The target is a Crinkler effector protein N-terminal domain-containing protein from Gonapodya prolifera.

Target sequence: MAASTITLACLLLGENVPFEASIDPSSSVNTLKKVIKAELTPKLSEIAANDLKLWKVDVPYAARASITEDTLKEEGVMEPLKKISFYFPDQGSEEHIRVVVRRPQEEAS

Starting antibody Fv, with the heavy and light chains each numbered sequentially: VH: EVQLVESGGGLVKPGGSLKLSCTASGFSIKYDDMSWVRQTPEKRLEWVAFISYNGNEKYYPDTVKGRFTISRDNAENTLYLQMSSLKSEDTAIYYCARLPLGRGNYWGLGTTLTVSS VL: DIQMTQSPSSLSASLGGRVTITCKASQDLISRLAWYQHKPGKGPRLLIHYASKLQPGIPSRFSGSGSGRDYSFSISNLEPEDVATYYCLQVLGGISFGAGTKLELK

Computed backbone of the complex, before any changes:
Amino acid sequence: MAASTITLACLLLGENVPFEASIDPSSSVNTLKKVIKAELTPKLSEIAANDLKLWKVDVPYAARASITEDTLKEEGVMEPLKKISFYFPDQGSEEHIRVVVRRPQEEAS
Amino acid sequence: EVQLVESGGGLVKPGGSLKLSCTASGFSIKYDDMSWVRQTPEKRLEWVAFISYNGNEKYYPDTVKGRFTISRDNAENTLYLQMSSLKSEDTAIYYCARLPLGRGNYWGLGTTLTVSS
Amino acid sequence: DIQMTQSPSSLSASLGGRVTITCKASQDLISRLAWYQHKPGKGPRLLIHYASKLQPGIPSRFSGSGSGRDYSFSISNLEPEDVATYYCLQVLGGISFGAGTKLELK
Repeated sequence: MAASTITLACLLLGENVPFEASIDPSSSVNTLKKVIKAELTPKLSEIAANDLKLWKVDVPYAARASITEDTLKEEGVMEPLKKISFYFPDQGSEEHIRVVVRRPQEEAS
Repeated sequence: EVQLVESGGGLVKPGGSLKLSCTASGFSIKYDDMSWVRQTPEKRLEWVAFISYNGNEKYYPDTVKGRFTISRDNAENTLYLQMSSLKSEDTAIYYCARLPLGRGNYWGLGTTLTVSS
Repeated sequence: DIQMTQSPSSLSASLGGRVTITCKASQDLISRLAWYQHKPGKGPRLLIHYASKLQPGIPSRFSGSGSGRDYSFSISNLEPEDVATYYCLQVLGGISFGAGTKLELK
């Protein structure tokens, strides 16, 4: 029994093929960023893990096309030092996108 | 049954060019990021090219950058590696592979490139 | 880049025996390490992902363990079909294989 991990369906903003990230729920959001970078290797290899921005979402796979920059709310941003268990206290549905990942933006406001 | 079958390997002189193909069956590659990995005569495994599922992103290690080009034809379910300016160091068995390599992936059987005078 | 040190480079062991192969990484991999088997004339075969999780269809005599920078792979009850070269693979930062371990039977 691998009781010490949670599996989260993730989507890189702008893509339509989700991926899974498995992580110890006592780990931080910063660790999840490293895990996400590893799952997409080498796609994000020139981006520091800390520069990724993550949102907690709950979107059925079939509705993933609705996820755009404009639909992501600041309230959903996952804070780097919080534990994964703070955001995901249990496994939840594996048929839903649970995390959206955004690359760092190059242009400042 | 899932299969990846590489073809197009052969003997090429230094400075030459060759195009490898990898055809998938039993699944559609249009949902998968794909890579080429080679095994050198010293039995080391080296990653040499990446292409995203939609073809919009391509990455290469410095050893082949500028000389190798990965491409895909999702309608033909086929992955390609165009190699030019070949060097003796490029001699290897070339495998295509479905990503991610660290979990649940499939590899082809390999095709051999020999670069020799 | 993450350096991978795989040991030993070769092993010789008896049928029914047990062998252990190690990989040490230059930094914490957060268990993002896999073990591959490679036989001549065939594609590499994934045995274990996430350091310890056995792939479907792989016999339970194969096992992996470890965390941080130090990982081990073991085969128990060795059989003739286990003659192969074994590689660790890290995917935390880039794609790096260990140098490989050639297993032979006595």

Every structure and every change in binding described here is computed, and none has been measured.

What does the swap heavy P100Y, in CDR-H3, do to the starting design?

Prediction: Computed binding goes down sharply. Heavy P100 only grazes target E39, and with tyrosine there the complex cannot be modelled with confidence. The large ring may not fit, or the loop may need proline's rigidity, but there are no reliable contacts to decide between these ideas. The starting design remains the template, the best design so far and the one on which the next mutant is built.

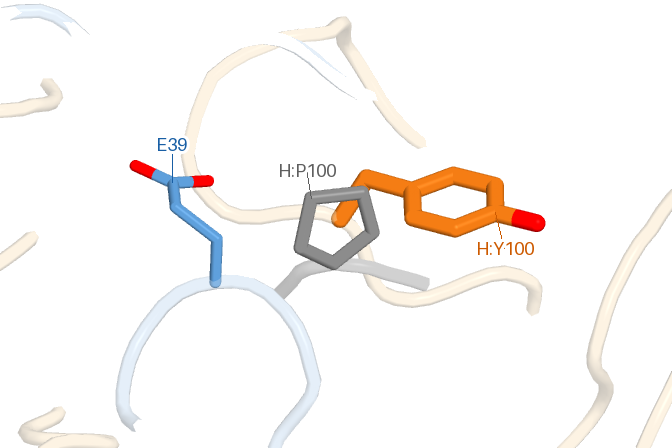
Heavy P100Y beside target E39, with the old side chain in gray, the new one in orange and target residues in blue. Throughout, dashed lines are the polar contacts of just the one model drawn; a bond that most other predictions lack is treated as absent in the text.

How does the neighbouring swap, heavy L99F, compare with the template?

Prediction: This mutant is a poorer predicted binder. Leucine makes only glancing contact with target T41, whereas phenylalanine lies against both T41 and P42. Elsewhere, however, heavy Y53 loses a hydrogen bond to target N16, light Y50 loses one to target E39, and light L92 leaves target K34. The extra bulk seems to buy local contact by unsettling the wider interface. Leucine stays.

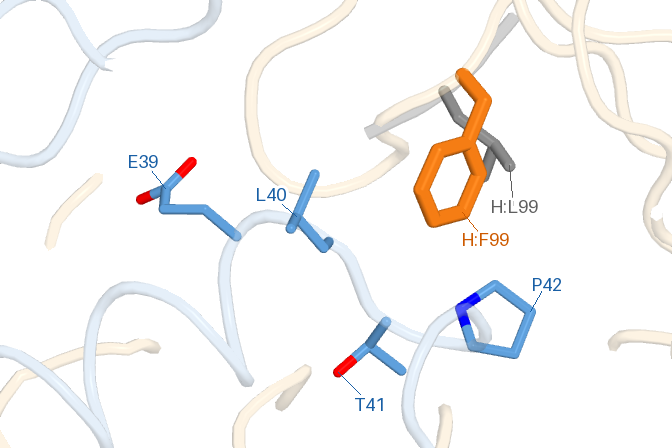
Heavy L99F with target E39, L40, T41 and P42.

What happens when heavy F50W and E57D, in CDR-H2, are combined with light G94A in CDR-L3?

Prediction: The combination is inferior by the score. Heavy W50 covers target P42 and K43, as phenylalanine did. Heavy D57 keeps the salt bridge to target R103 and touches K43, but still sits near the like charge of target E15. Light A94 gives up glycine's faint contact with target T41. Despite some new contacts elsewhere, target K43 loses its salt bridge with heavy D33 and its backbone hydrogen bond with heavy Y59. That may explain the decline, though no single swap can be blamed, and none is kept.

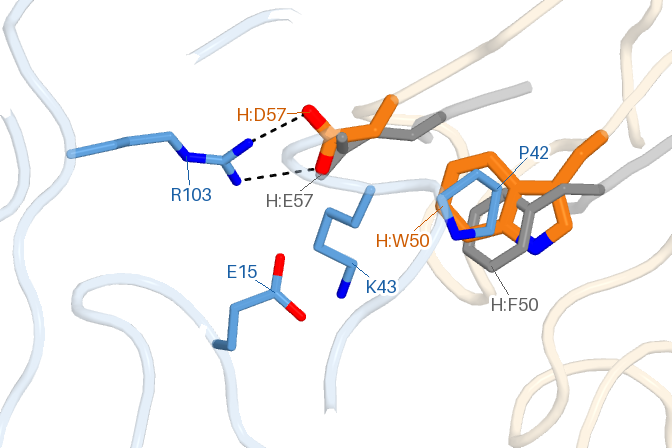
Heavy E57D and F50W with target E15, P42, K43 and R103.

What is the effect of light L92G, in CDR-L3?

Prediction: Computed binding goes up. Leucine rests against K34 on the target's helix, while glycine just brushes A38. The surroundings rearrange: light G94 replaces light V91 as the backbone hydrogen-bond partner of target T41, heavy P100 meets T41, and light R32 forms a salt bridge with target E39. Heavy W47 and light I95 lose their contacts with target P42 and T41, respectively. Leucine may have been an awkward fit against the helix. This mutant becomes the template.

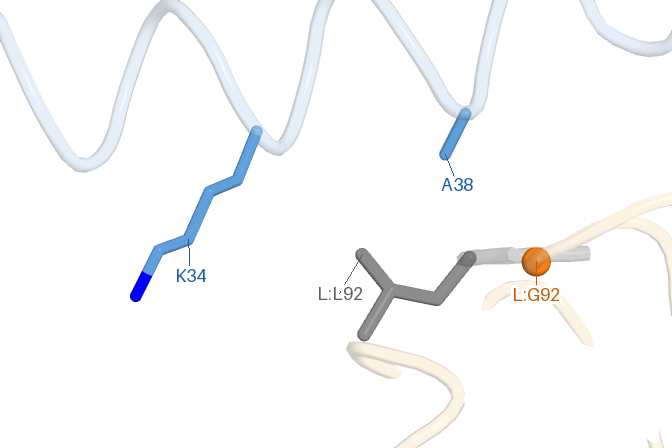
Light L92G with target K34 and A38.

At the same position, how does light G92V fare?

Prediction: Valine is superior to glycine by the score. It skims target A38 and T41, so its direct contribution looks small. Around it, light V91 recovers its backbone hydrogen bond to T41, and both light V91 and I95 settle against that residue, while heavy P100 and light G94 let go. A compact side chain branched at the beta carbon plausibly steadies the loop without leucine's reach. Light V92 is carried forward.

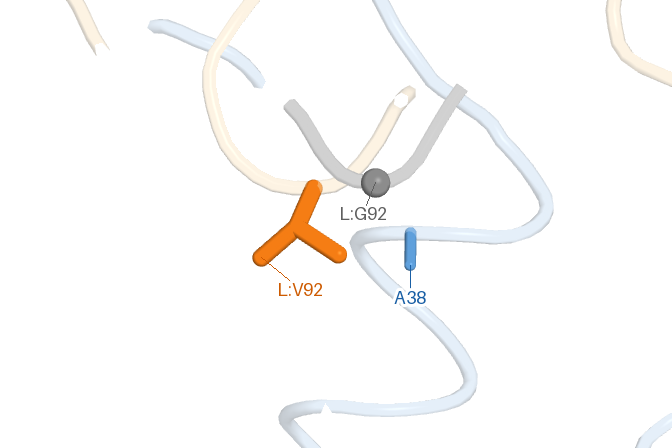
Light G92V next to target A38.

What follows from making heavy Y53H, heavy E57Y and light G94P together?

Prediction: The mutant is a far poorer predicted binder, and no trustworthy placement on the target emerges. In the template, heavy Y53 lies against target E15 and V17 and hydrogen-bonds to the N16 backbone, heavy E57 pairs with target R103, and light G94 grazes target T41. The swaps shrink a ring, remove a charge and stiffen a loop all at once, so their effects cannot be separated. The template is unchanged.

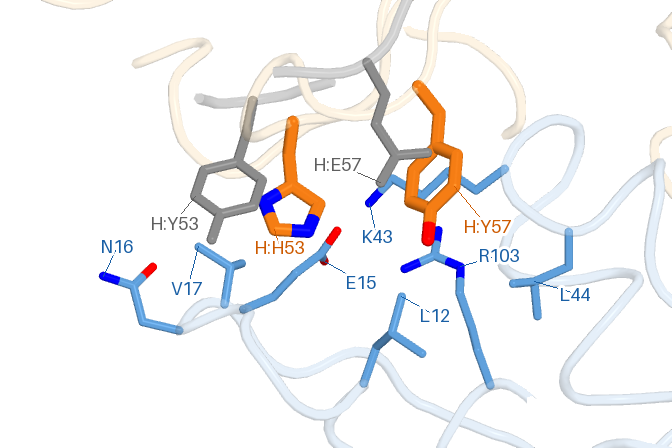
Heavy E57Y and Y53H, overlaid on the template's pose, near target E15, N16, V17 and R103.

How does the design respond to light V91T, in CDR-L3?

Prediction: Computed binding stays about level. Threonine is close to valine in shape, and it keeps both the side-chain contact with target T41 and the backbone hydrogen bond to it. The added hydroxyl finds no new partner on the target here. The template retains valine.

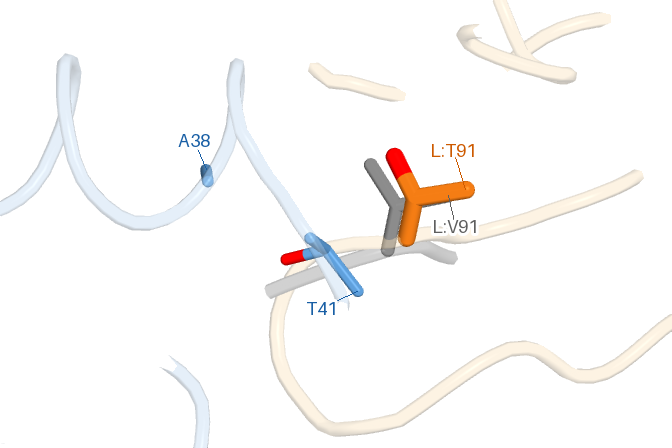
Light V91T with target A38 and T41.

What does light V92F do?

Prediction: Computed binding goes down. The ring presses on target A38, which valine only skimmed. Meanwhile light V91 and I95 lose their hold on target T41, which passes to heavy P100 and light G94. Together with the leucine result, this suggests that bulk reaching outward from this position suits the helix poorly. Valine stays.

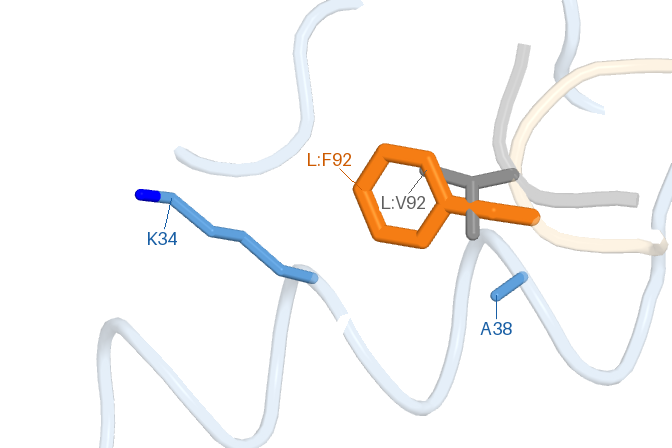
Light V92F with target K34 and A38.

Where does heavy Y53F leave the design?

Prediction: It is far inferior by the score. Tyrosine contacts target E15 and V17 and hydrogen-bonds to the N16 backbone, but phenylalanine keeps only the V17 contact. Since the two side chains differ by just a hydroxyl, that group appears important for seating the ring on this polar target loop. Heavy Y53 is retained.

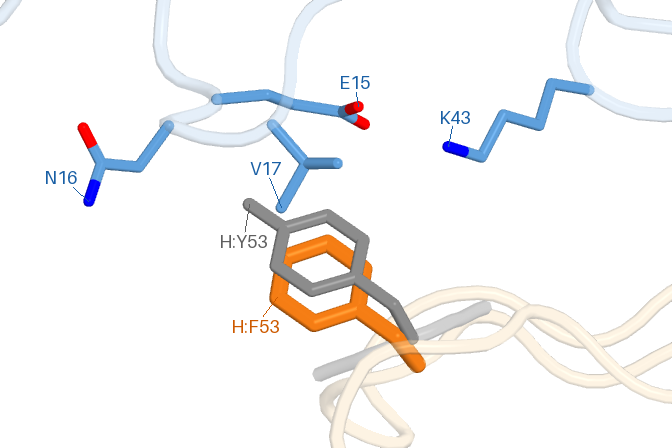
Heavy Y53F with target E15, N16, V17 and K43.

What comes of light R32V, in CDR-L1?

Prediction: The mutant is a better predicted binder. Arginine touches target V35, hydrogen-bonds to the S22 backbone and forms a salt bridge with E39. Valine gives up those polar links and nestles against target V35 and A38, a nonpolar patch that probably suits a small hydrophobic group better. Light H49 takes over from light Y50 in hydrogen-bonding to target E39, and Y50 reaches target T5 and I23. Heavy Y53 also loses its bond to the N16 backbone, so that bond alone may not explain tyrosine's value. This mutant is the new template.

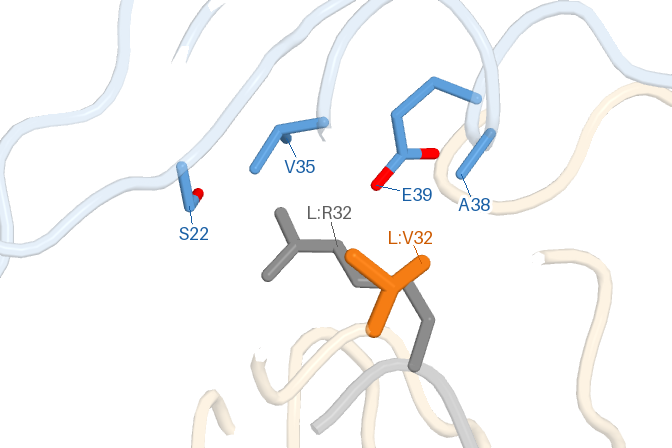
Light R32V with target S22, V35, A38 and E39.

How does light V92I compare?

Prediction: The two designs are roughly equal by the score. Isoleucine makes fuller contact with target A38, while light I30 slips off target V35. Like valine, isoleucine is branched at the beta carbon, which fits the idea that shape matters more here than added contact. The template keeps valine.

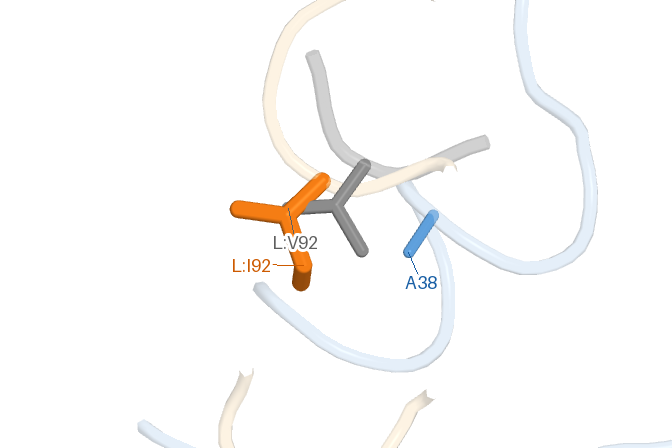
Light V92I beside target A38.

What results from heavy G102S, in CDR-H3, together with light V91T and I95L?

Prediction: Computed binding goes up. Where glycine hardly reached target E20, heavy S102 lies against it, hydrogen-bonds to its backbone, and bonds to target E39 through both side chain and backbone. Light T91 keeps its hold on target T41 and now hydrogen-bonds to the A38 backbone. Light L95 covers target T41 and P42, as isoleucine did. Heavy P100 also meets target E39, and light Y50 shifts from target T5 and I23 to E20 and A21.

The serine's hydrogen bonds are an appealing explanation, especially as light V91T alone made little difference on an earlier template. Still, the gain belongs to the swaps as a group, and all three enter the template.

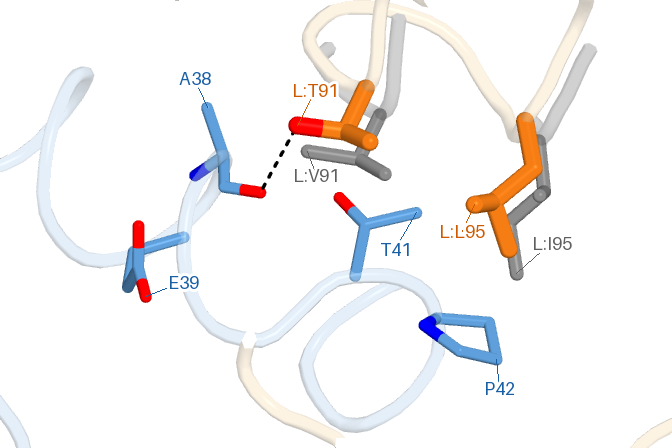
Light V91T and I95L with target A38, E39, T41 and P42.

What is the effect of heavy L99G?

Prediction: Computed binding is essentially unchanged. Leucine's marginal contact with target T41 disappears, and CDR-H3 trades some interactions for others. Heavy R103 gains a salt bridge with target E20, heavy S102 exchanges its bond to the E20 backbone for one to the E39 backbone, and heavy P100 leaves target E39 and L40. The position seems to tolerate losing its side chain better than gaining a ring. Leucine remains in the template.

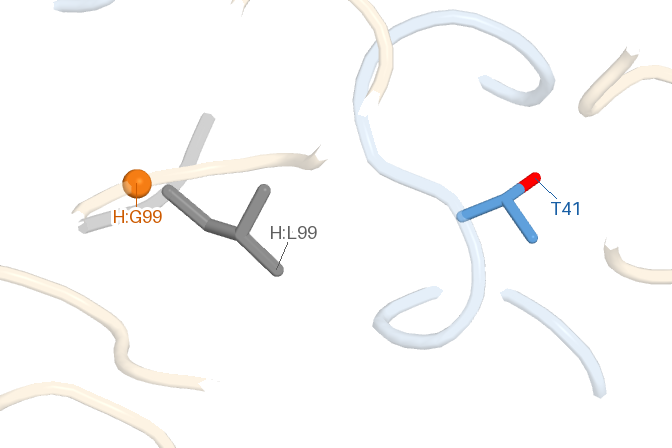
Heavy L99G near target T41.

How do heavy F50L, heavy Y59L and light L95A fare as a set?

Prediction: Computed binding drops a long way. Heavy L50 still touches target P42 but no longer K43. Heavy L59 touches both but cannot make tyrosine's hydrogen bond to the K43 backbone. Light A95 loses P42 and scarcely reaches target T41. Heavy P100 and S102 also lose contacts with target E39 and E20, respectively. All three swaps thin the cover around target T41 to K43, a likely cause of the fall, though their separate shares are unknown. None is adopted.

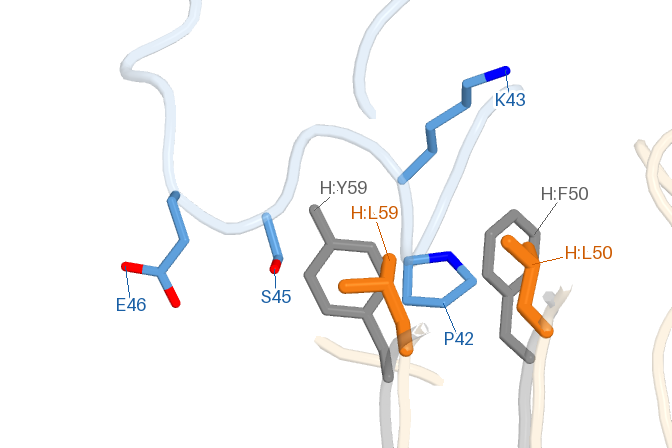
Heavy Y59L and F50L with target P42, K43, S45 and E46.

What does light T91N do to the template?

Prediction: Asparagine is inferior by the score. It makes the same contacts as threonine with target T41 and the A38 backbone, so the local picture does not explain the difference. Farther off, heavy P100 loses target E39 and L40, and heavy S102 loses its bond to the E20 backbone. Asparagine lacks the beta branch shared by valine and threonine, and may support the neighbouring CDR-H3 less well. Threonine stays.

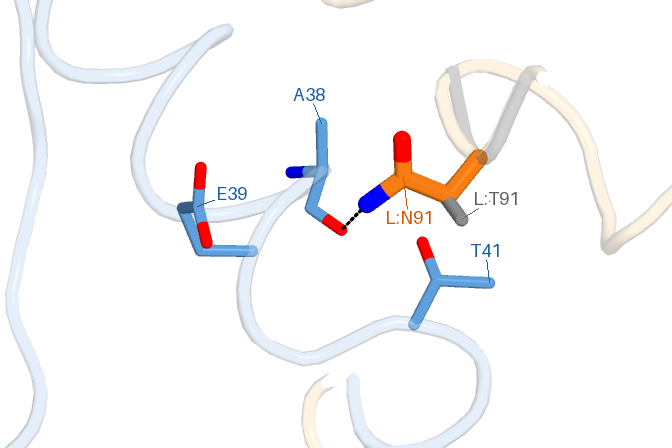
Light T91N with target A38, E39 and T41.

The best design overall carries heavy G102S and light R32V, V91T, L92V and I95L. It is a far better predicted binder than the start, and its interface is modelled with confidence.

Final sequence: VH: EVQLVESGGGLVKPGGSLKLSCTASGFSIKYDDMSWVRQTPEKRLEWVAFISYNGNEKYYPDTVKGRFTISRDNAENTLYLQMSSLKSEDTAIYYCARLPLSRGNYWGLGTTLTVSS VL: DIQMTQSPSSLSASLGGRVTITCKASQDLISVLAWYQHKPGKGPRLLIHYASKLQPGIPSRFSGSGSGRDYSFSISNLEPEDVATYYCLQTVGGLSFGAGTKLELK

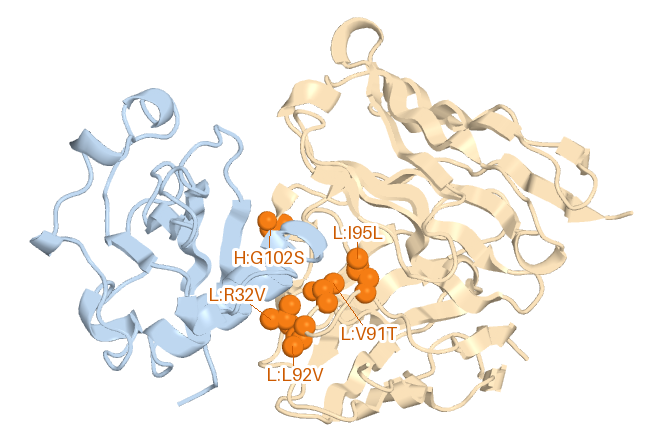
The final complex, with the target in pale blue, the binder in pale orange and the side chains that differ from the start as orange spheres.

For this target, the predictions favor substantial side chains around its T41 to K43 stretch: aromatic heavy F50 and Y59, supported by heavy W47, with leucine or isoleucine at light 95. The preferred design also pairs heavy D33 with target K43 and heavy E57 with target R103, although neither pairing is tested alone. Against target E15 to V17, heavy 53 does much better as tyrosine than as phenylalanine.

Along the target's helix, the predictions favor compact, beta-branched residues: valine at light 32, threonine or valine at light 91, and valine or isoleucine at light 92. Target E20 and E39 are met by hydrogen-bonding groups from heavy S102 and light Y50, with light H49 also reaching E39. The changes to avoid are tyrosine in place of heavy P100, phenylalanine at heavy 99, leucine or phenylalanine at light 92, asparagine at light 91, and trimming heavy 50, heavy 59 and light 95 together.